Engineer: The target is a plasmid stabilization system protein from Actinomycetes: MTYRLKYDLAAEAVHDAMPPAASERLSLALAAACEDPIGATEPYGEDDGVVRMLVTEHAIVVLLVGQVTKTLTVLQLSYTG

The starting binder is a nanobody, numbered sequentially along its chain: DVQLVESGGGLVNPGGSLRLSCAASGRISSSYFMGWFRQAPGKEREFVVAITWGGYTVDAVSLEGRFTISRDNAKNTVYLQINSLRPEDTAVYYCASLSLERTPYPGDYILKIYWGQGTLVTVSS

Backbone model:
Amino acid sequence: MTYRLKYDLAAEAVHDAMPPAASERLSLALAAACEDPIGATEPYGEDDGVVRMLVTEHAIVVLLVGQVTKTLTVLQLSYTG
Amino acid sequence: DVQLVESGGGLVNPGGSLRLSCAASGRISSSYFMGWFRQAPGKEREFVVAITWGGYTVDAVSLEGRFTISRDNAKNTVYLQINSLRPEDTAVYYCASLSLERTPYPGDYILKIYWGQGTLVTVSS
Repeated sequence: MTYRLKYDLAAEAVHDAMPPAASERLSLALAAACEDPIGATEPYGEDDGVVRMLVTEHAIVVLLVGQVTKTLTVLQLSYTG
Repeated sequence: DVQLVESGGGLVNPGGSLRLSCAASGRISSSYFMGWFRQAPGKEREFVVAITWGGYTVDAVSLEGRFTISRDNAKNTVYLQINSLRPEDTAVYYCASLSLERTPYPGDYILKIYWGQGTLVTVSS
């Protein structure tokens, strides 16, 4: 079941400002998470299936899984250089 | 539209290796990714590994790096190398193409995905 991807506006700005290679890798990781939100991510804190973490070589992302709405929301995005 | 044809599935012994192939044809945008998912009997389809057009990869953490994706741009083909096969790896393996497309709404994206028909990998127990 494919999820729609939404960003908090601050997080989108961070993604938009990333170098192209880092941005592309993050986009791949997010695309995988839209199709498999649990298998393509890790628990953020407690493993409740709702708040997830996604780590790439250059980014750390906190995600919210809205199972009813089928929406994956980027809540926070940190570019780690 | 994109057409994806997987091949290379079959029966293998535990500890063995297998290479799956996925040939892509049709209109292929440079902005989309290629990847592999799998579905074991009675389970939901799960992410295995994917690759960008530029060659960067992401894999599922739980698979411990046993699954490696590569691509041959001249043949428009991606490969999945599966090493140290375990009975738990028995599944139908699906090739997919993935693209995140921005909608007119701020911060809003849709995943476009095309699926292959799948190839069965059976690891004897």

Where do they meet?

Analyst: The nanobody covers a target helix running through Glu24, Leu28, Ala31 and Glu35, while its CDR3 pairs with the target strand from Arg4 to Tyr7. All structures and binding outcomes here are computed, and none is measured.

Engineer: The starting design is the running best. What does W53Y+T103E+Y109N do to it?

Analyst: It gives a much poorer predicted binder, with no reliable placement. Binder Trp53 and Thr103 have little target contact, but Tyr109 in CDR3 pairs backbones with target Leu5, lies against Leu5 and Tyr7, and hydrogen-bonds to Glu12. Losing that ring is the likeliest cause, though it is not isolated.

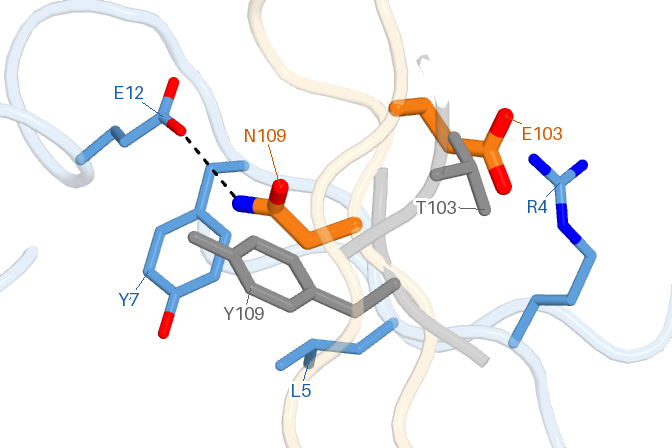
Y109N and T103E near target Arg4, Leu5, Tyr7 and Glu12, with old side chains gray, new ones orange and target residues blue. Here and below, any dashes link polar atoms that lie close in one sampled model; a bond that most other predictions lack is treated as absent in the text.

Engineer: And F33M+G107A?

Analyst: The pair is predicted to be strongly deleterious, leaving the pose uncertain. In CDR1, Phe33 covers target Glu24, Ser27, Leu28 and Ala31, while the backbone of CDR3's Gly107 bonds to target Tyr7 and Glu12. Methionine gives up the flat ring and alanine restricts the backbone, so either could be responsible.

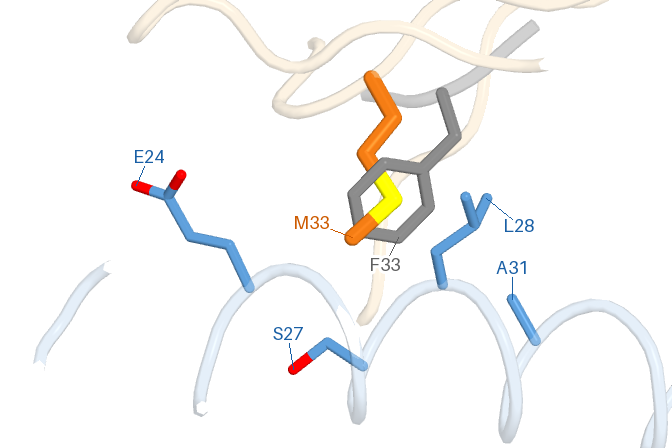
F33M beside target Glu24, Ser27, Leu28 and Ala31.

Engineer: What about L98V+D108E, both in CDR3?

Analyst: By the model, this mutant is far less likely to bind, and no clear pose emerges. Binder Leu98 touches target Ala31, and Asp108 forms salt bridges with target Arg4 and Lys6. Valine shortens one side chain and glutamate lengthens the other, but their effects cannot be separated.

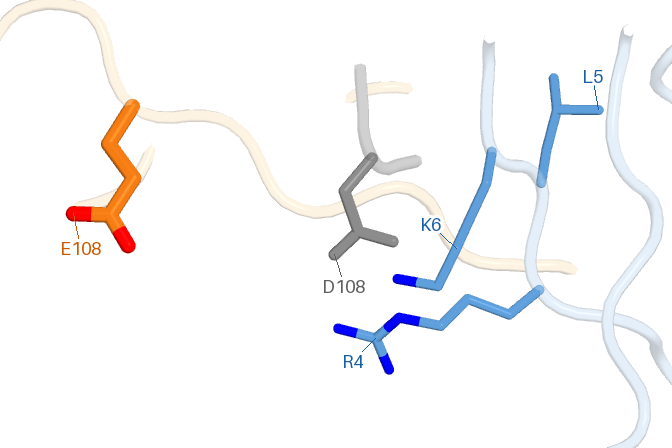
D108E laid onto the earlier design's pose, near target Arg4, Leu5 and Lys6.

Engineer: How does L100M+Y109N fare?

Analyst: It is a far poorer predicted binder, without a dependable pose. CDR3's Leu100 sits between the target's strand and helix, against Leu5, Ser27, Leu30 and Ala31. Methionine keeps that hydrophobic character, so suspicion falls again on removing the binder's Tyr109 ring.

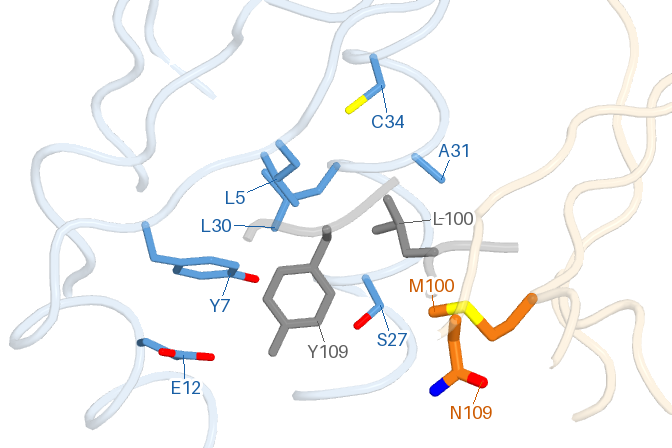
Y109N and L100M laid onto the earlier design's pose, near target Leu5, Tyr7, Glu12 and Leu30.

Engineer: What happens with I51P+L111K?

Analyst: The predicted effect is severely deleterious, and the placement becomes unreliable. Leu111 in CDR3 rests against target Thr2, Ala31 and Cys34, a largely nonpolar patch that may resist lysine's charge. Binder Ile51 only grazes target Leu28, but proline could distort the start of CDR2.

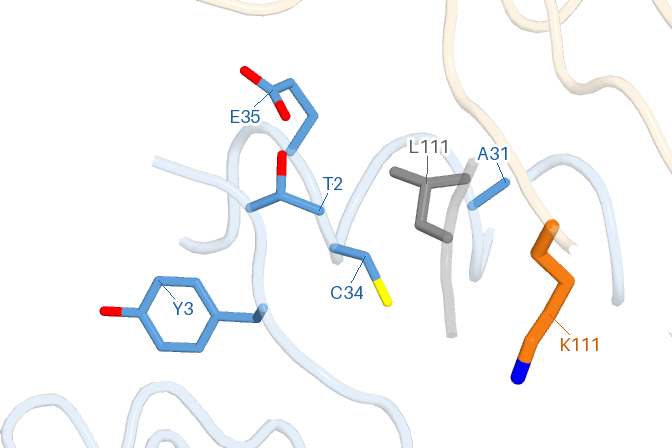
L111K laid onto the earlier design's pose, near target Thr2, Ala31, Cys34 and Glu35.

Engineer: And R102G+G107D?

Analyst: Binding becomes much less likely, by the model, which finds no convincing arrangement. Binder Arg102 forms a salt bridge with target Glu12, and the Gly107 backbone bonds to that same residue. The mutations remove a positive charge and add a negative one nearby, plausibly repelling the target's glutamate.

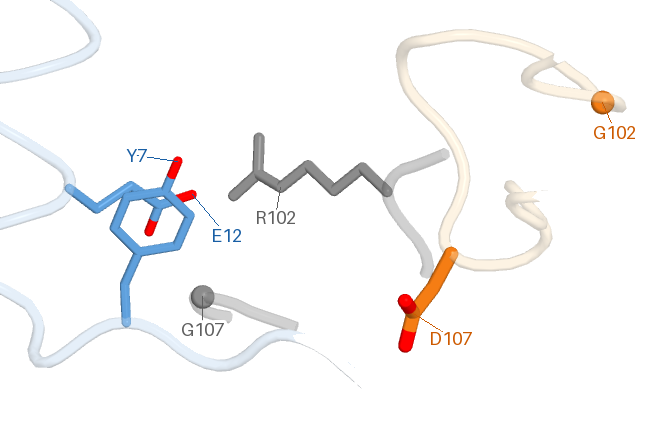
G107D and R102G laid onto the earlier design's pose, near target Tyr7 and Glu12.

Engineer: What does Y56K+D108Q+I110Y give?

Analyst: A much poorer predicted binder, with its pose unresolved. CDR2's Tyr56 leans on target Arg25, where lysine would bring like charges together. Glutamine removes the charge that binder Asp108 offers target Arg4 and Lys6, and tyrosine adds bulk where binder Ile110 meets Arg4. Any of these could contribute.

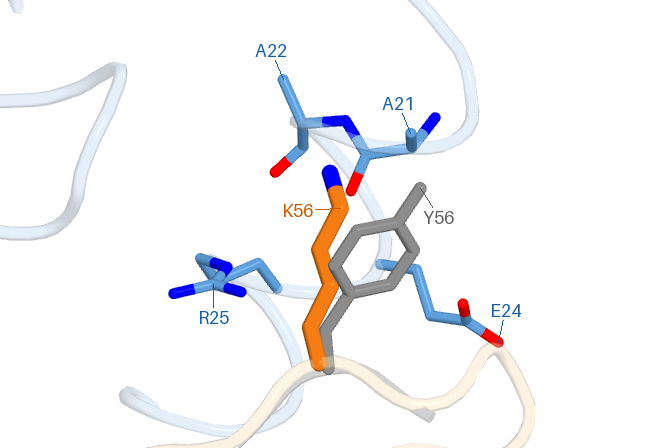
Y56K laid onto the earlier design's pose, near target Ala21, Glu24 and Arg25.

Engineer: How about I51L+L100P?

Analyst: That is predicted to be highly deleterious, with no trustworthy pose. The change at binder position 51 is conservative and peripheral. Proline at 100 seems the larger disturbance, constraining CDR3 and shortening the reach toward target Leu5 and Leu30.

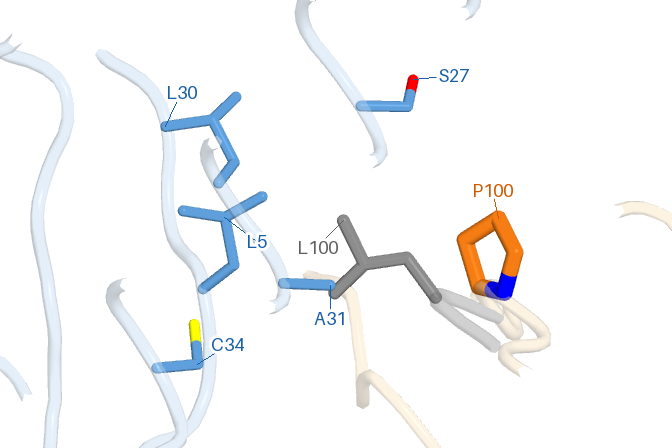
L100P among target Leu5, Ser27, Leu30 and Ala31.

Engineer: And I51P+L100D?

Analyst: This mutant is also far less likely to bind, by the model, and cannot be placed reliably. Aspartate would put a charge where binder Leu100 meets target Leu5, Leu30 and Ala31, which is probably costly. The CDR2 proline may share the blame.

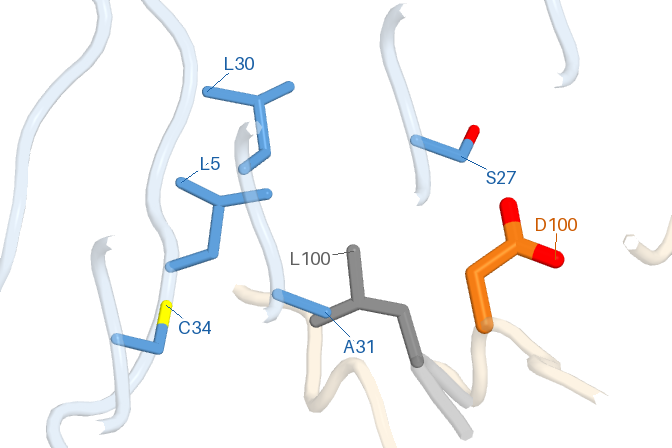
L100D among target Leu5, Ser27, Leu30 and Ala31.

Engineer: What comes of V58A+I113T?

Analyst: It is a better predicted binder and becomes the running best. In CDR2, Ala58 keeps valine's contact with target Leu28 but lets go of Ala29. In CDR3, Thr113 touches target Glu35 as isoleucine does and adds a hydrogen bond, while binder Leu111 also gains contact with Glu35. A hydroxyl plausibly suits that carboxylate, though neither mutation is tested alone.

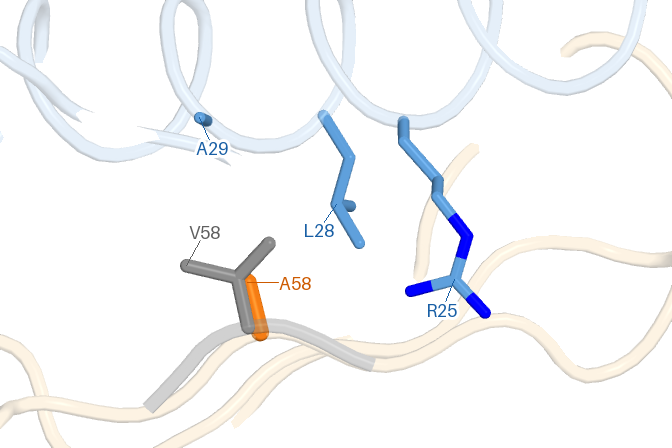
V58A beside target Arg25, Leu28 and Ala29.

Engineer: With those carried forward, what does F33L+T52S do?

Analyst: It is predicted to be strongly deleterious. Binder Leu33 retains only target Leu28 from phenylalanine's broad footprint, and binder Arg102 loses a salt bridge with target Asp16. In CDR2, Ser52 gives up Leu28 but hydrogen-bonds to target Glu24, which binder Gly54 and Tyr56 now reach too. The lost ring may outweigh these gains.

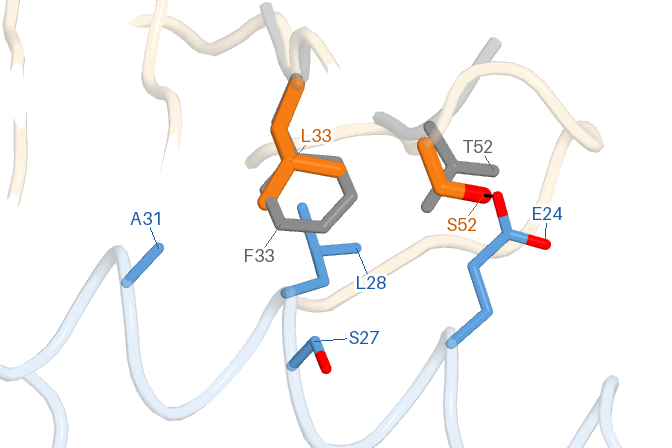
F33L and T52S beside target Glu24, Ser27, Leu28 and Ala31.

Engineer: And D108E+T113I?

Analyst: The result is a far poorer predicted binder. Binder Glu108 keeps the salt bridge to target Arg4 but merely rests against Lys6. Restoring Ile113 removes the hydrogen bond to target Glu35, and framework Phe47 loses target Asp36 and Ala40. A new bond from binder Thr52 to target Glu24 apparently does not compensate.

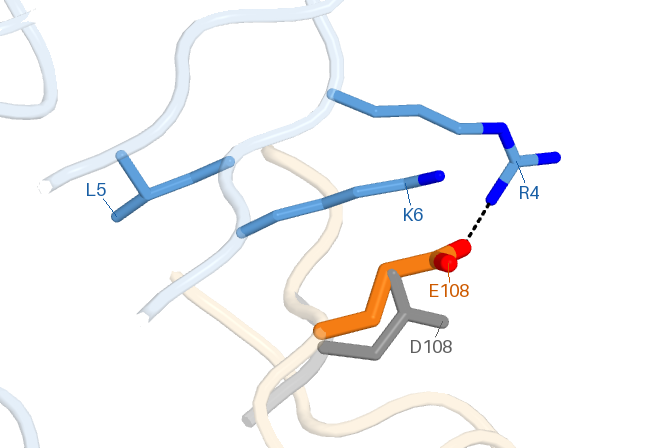
D108E beside target Arg4, Leu5 and Lys6.

Engineer: What about T52S+S99K+D108E?

Analyst: By the model it is more likely to bind, making it the new running best. Binder Ser52 and the Gly54 backbone hydrogen-bond to target Glu24, and binder Tyr56 settles against it. Glu108 again bridges to target Arg4 alone, and binder Phe47 shifts from target Asp36 and Ala40 to Glu35. Lys99 in CDR3, like the serine it replaces, has no lasting contact.

The bonds to Glu24 may explain the gain, but no mutation earns sole credit. T52S and D108E both appear in much poorer predicted binders, so their partners evidently matter.

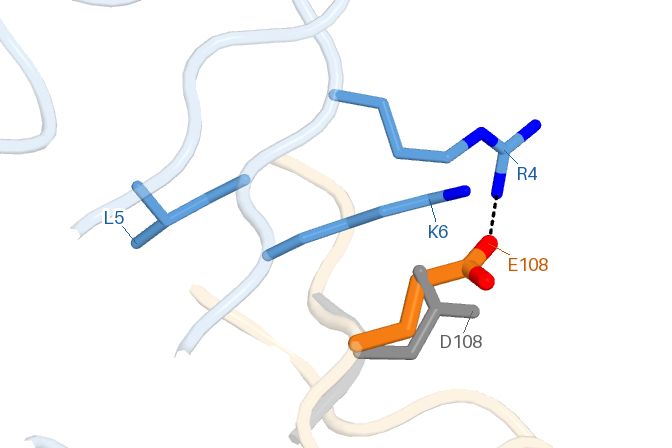
D108E with target Arg4, Leu5 and Lys6.

Engineer: On that background, how does I51W+L111V do?

Analyst: It is predicted to be about neutral, so the running best stands. Binder Trp51 still only brushes target Leu28. Val111 keeps target Ala31 and trades Thr2 and Glu35 for Cys34. Binder Leu100 loses Ala31, while Phe47 returns from Glu35 to target Asp36 and Ala40. A smaller hydrophobic residue seems acceptable at 111.

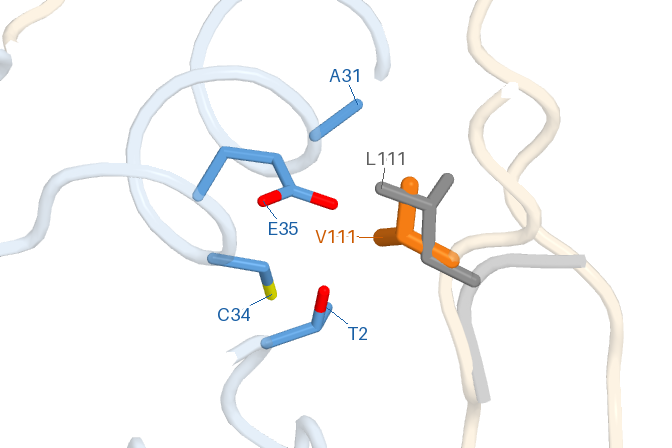
L111V near target Thr2, Ala31, Cys34 and Glu35.

Engineer: And A58K+L100Y?

Analyst: This mutant is about as likely to bind, by the model, and is not carried forward. Binder Lys58 adds contact with target Ala29 and a hydrogen bond to the Ala40 backbone, and Phe47 makes the same return. Binder Tyr100 keeps leucine's contacts with target Leu5, Ser27 and Ala31 and bonds to the backbone of the latter two. A ring fits here, but the contacts do not explain why the extra bonds bring no gain.

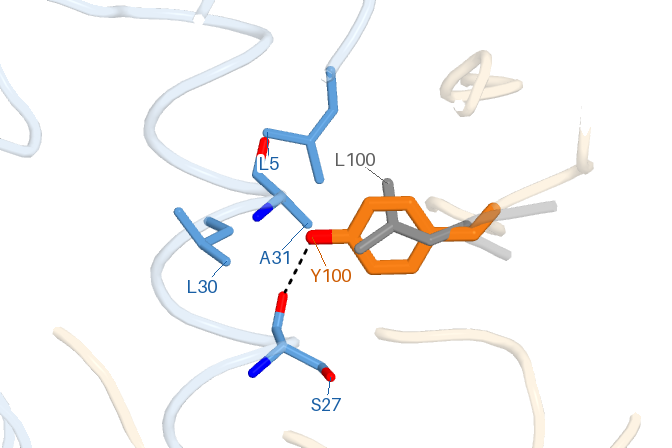
L100Y among target Leu5, Ser27, Leu30 and Ala31.

Engineer: What does F33W+T113R give?

Analyst: A much poorer predicted binder, with no settled pose. Binder Phe33 lies against target Ser27, Leu28 and Ala31, where tryptophan may be too large. Thr113 only skims target Glu35 in the running best. Arginine could complement that charge, yet its bulk might also interfere.

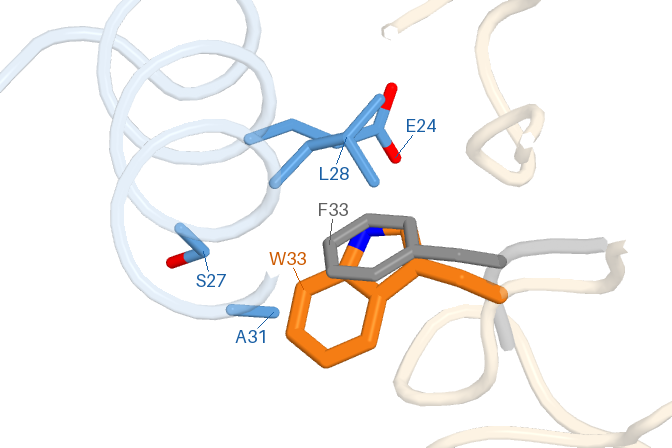
F33W beside target Glu24, Ser27, Leu28 and Ala31.

Engineer: And S31E+L100W?

Analyst: The pair is predicted to be beneficial and becomes the running best. Binder Trp100 keeps target Leu5 and Ala31, reaches Leu30 and Cys34, and hydrogen-bonds to the Ser27 backbone. The indole probably fills the space between strand and helix more completely. CDR1 position 31 has no stable contact before or after, although an indirect effect remains possible.

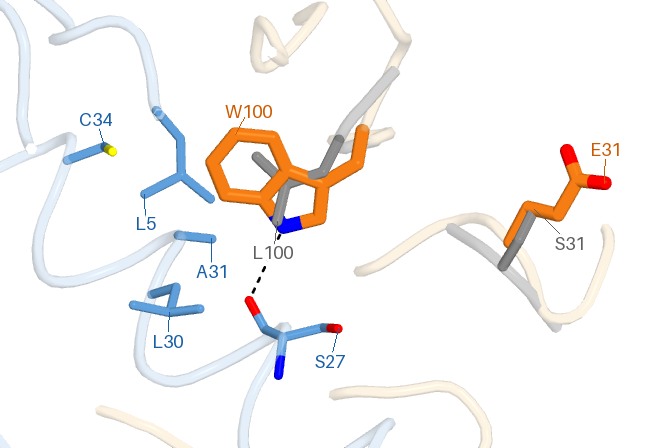
L100W and S31E, with target Leu5, Ser27, Leu30, Ala31 and Cys34.

Engineer: Which design is best overall?

Analyst: That mutant, a far better predicted binder than the start, with a confidently modelled interface. It carries S31E+T52S+V58A+S99K+L100W+D108E+I113T: DVQLVESGGGLVNPGGSLRLSCAASGRISSEYFMGWFRQAPGKEREFVVAISWGGYTADAVSLEGRFTISRDNAKNTVYLQINSLRPEDTAVYYCASLKWERTPYPGEYILKTYWGQGTLVTVSS

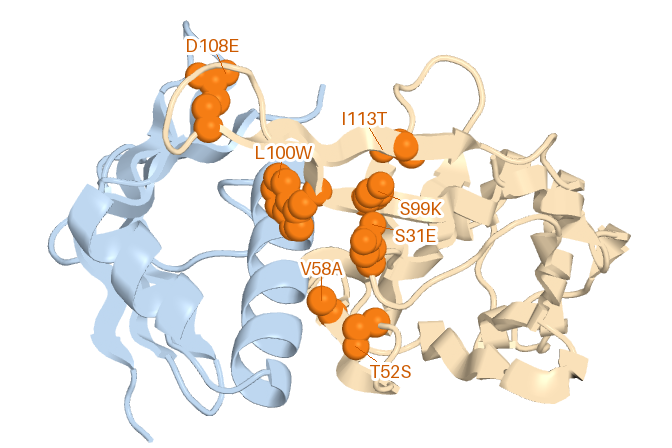
The final complex, with the target pale blue, the binder pale orange and side chains that differ from the start as orange spheres.

Engineer: So what does this target want from a binder?

Analyst: Along the target helix, the predictions favor Phe33 over Ser27, Leu28 and Ala31, with framework Phe37 and Phe47 against Glu35. They favor tryptophan at binder position 100, reaching target Leu5, Leu30 and Cys34, and a hydrophobic residue at 111. Target Glu24 suits hydrogen-bond donors, supplied by binder Ser52 and the Gly54 backbone, with Tyr56 alongside.

Along the target strand, they favor keeping binder Gly107 and Tyr109 for backbone pairing, with the tyrosine also bonding to target Glu12. An acid at 108 and Ile110 both meet target Arg4. Threonine is favored at 113, although its bond to target Glu35 does not persist.

The predictions argue against replacing Phe33, Gly107 or Tyr109, against proline at 51 or 100, and against charge at 100 or 111. Every mutant combines mutations, so these preferences remain inferences.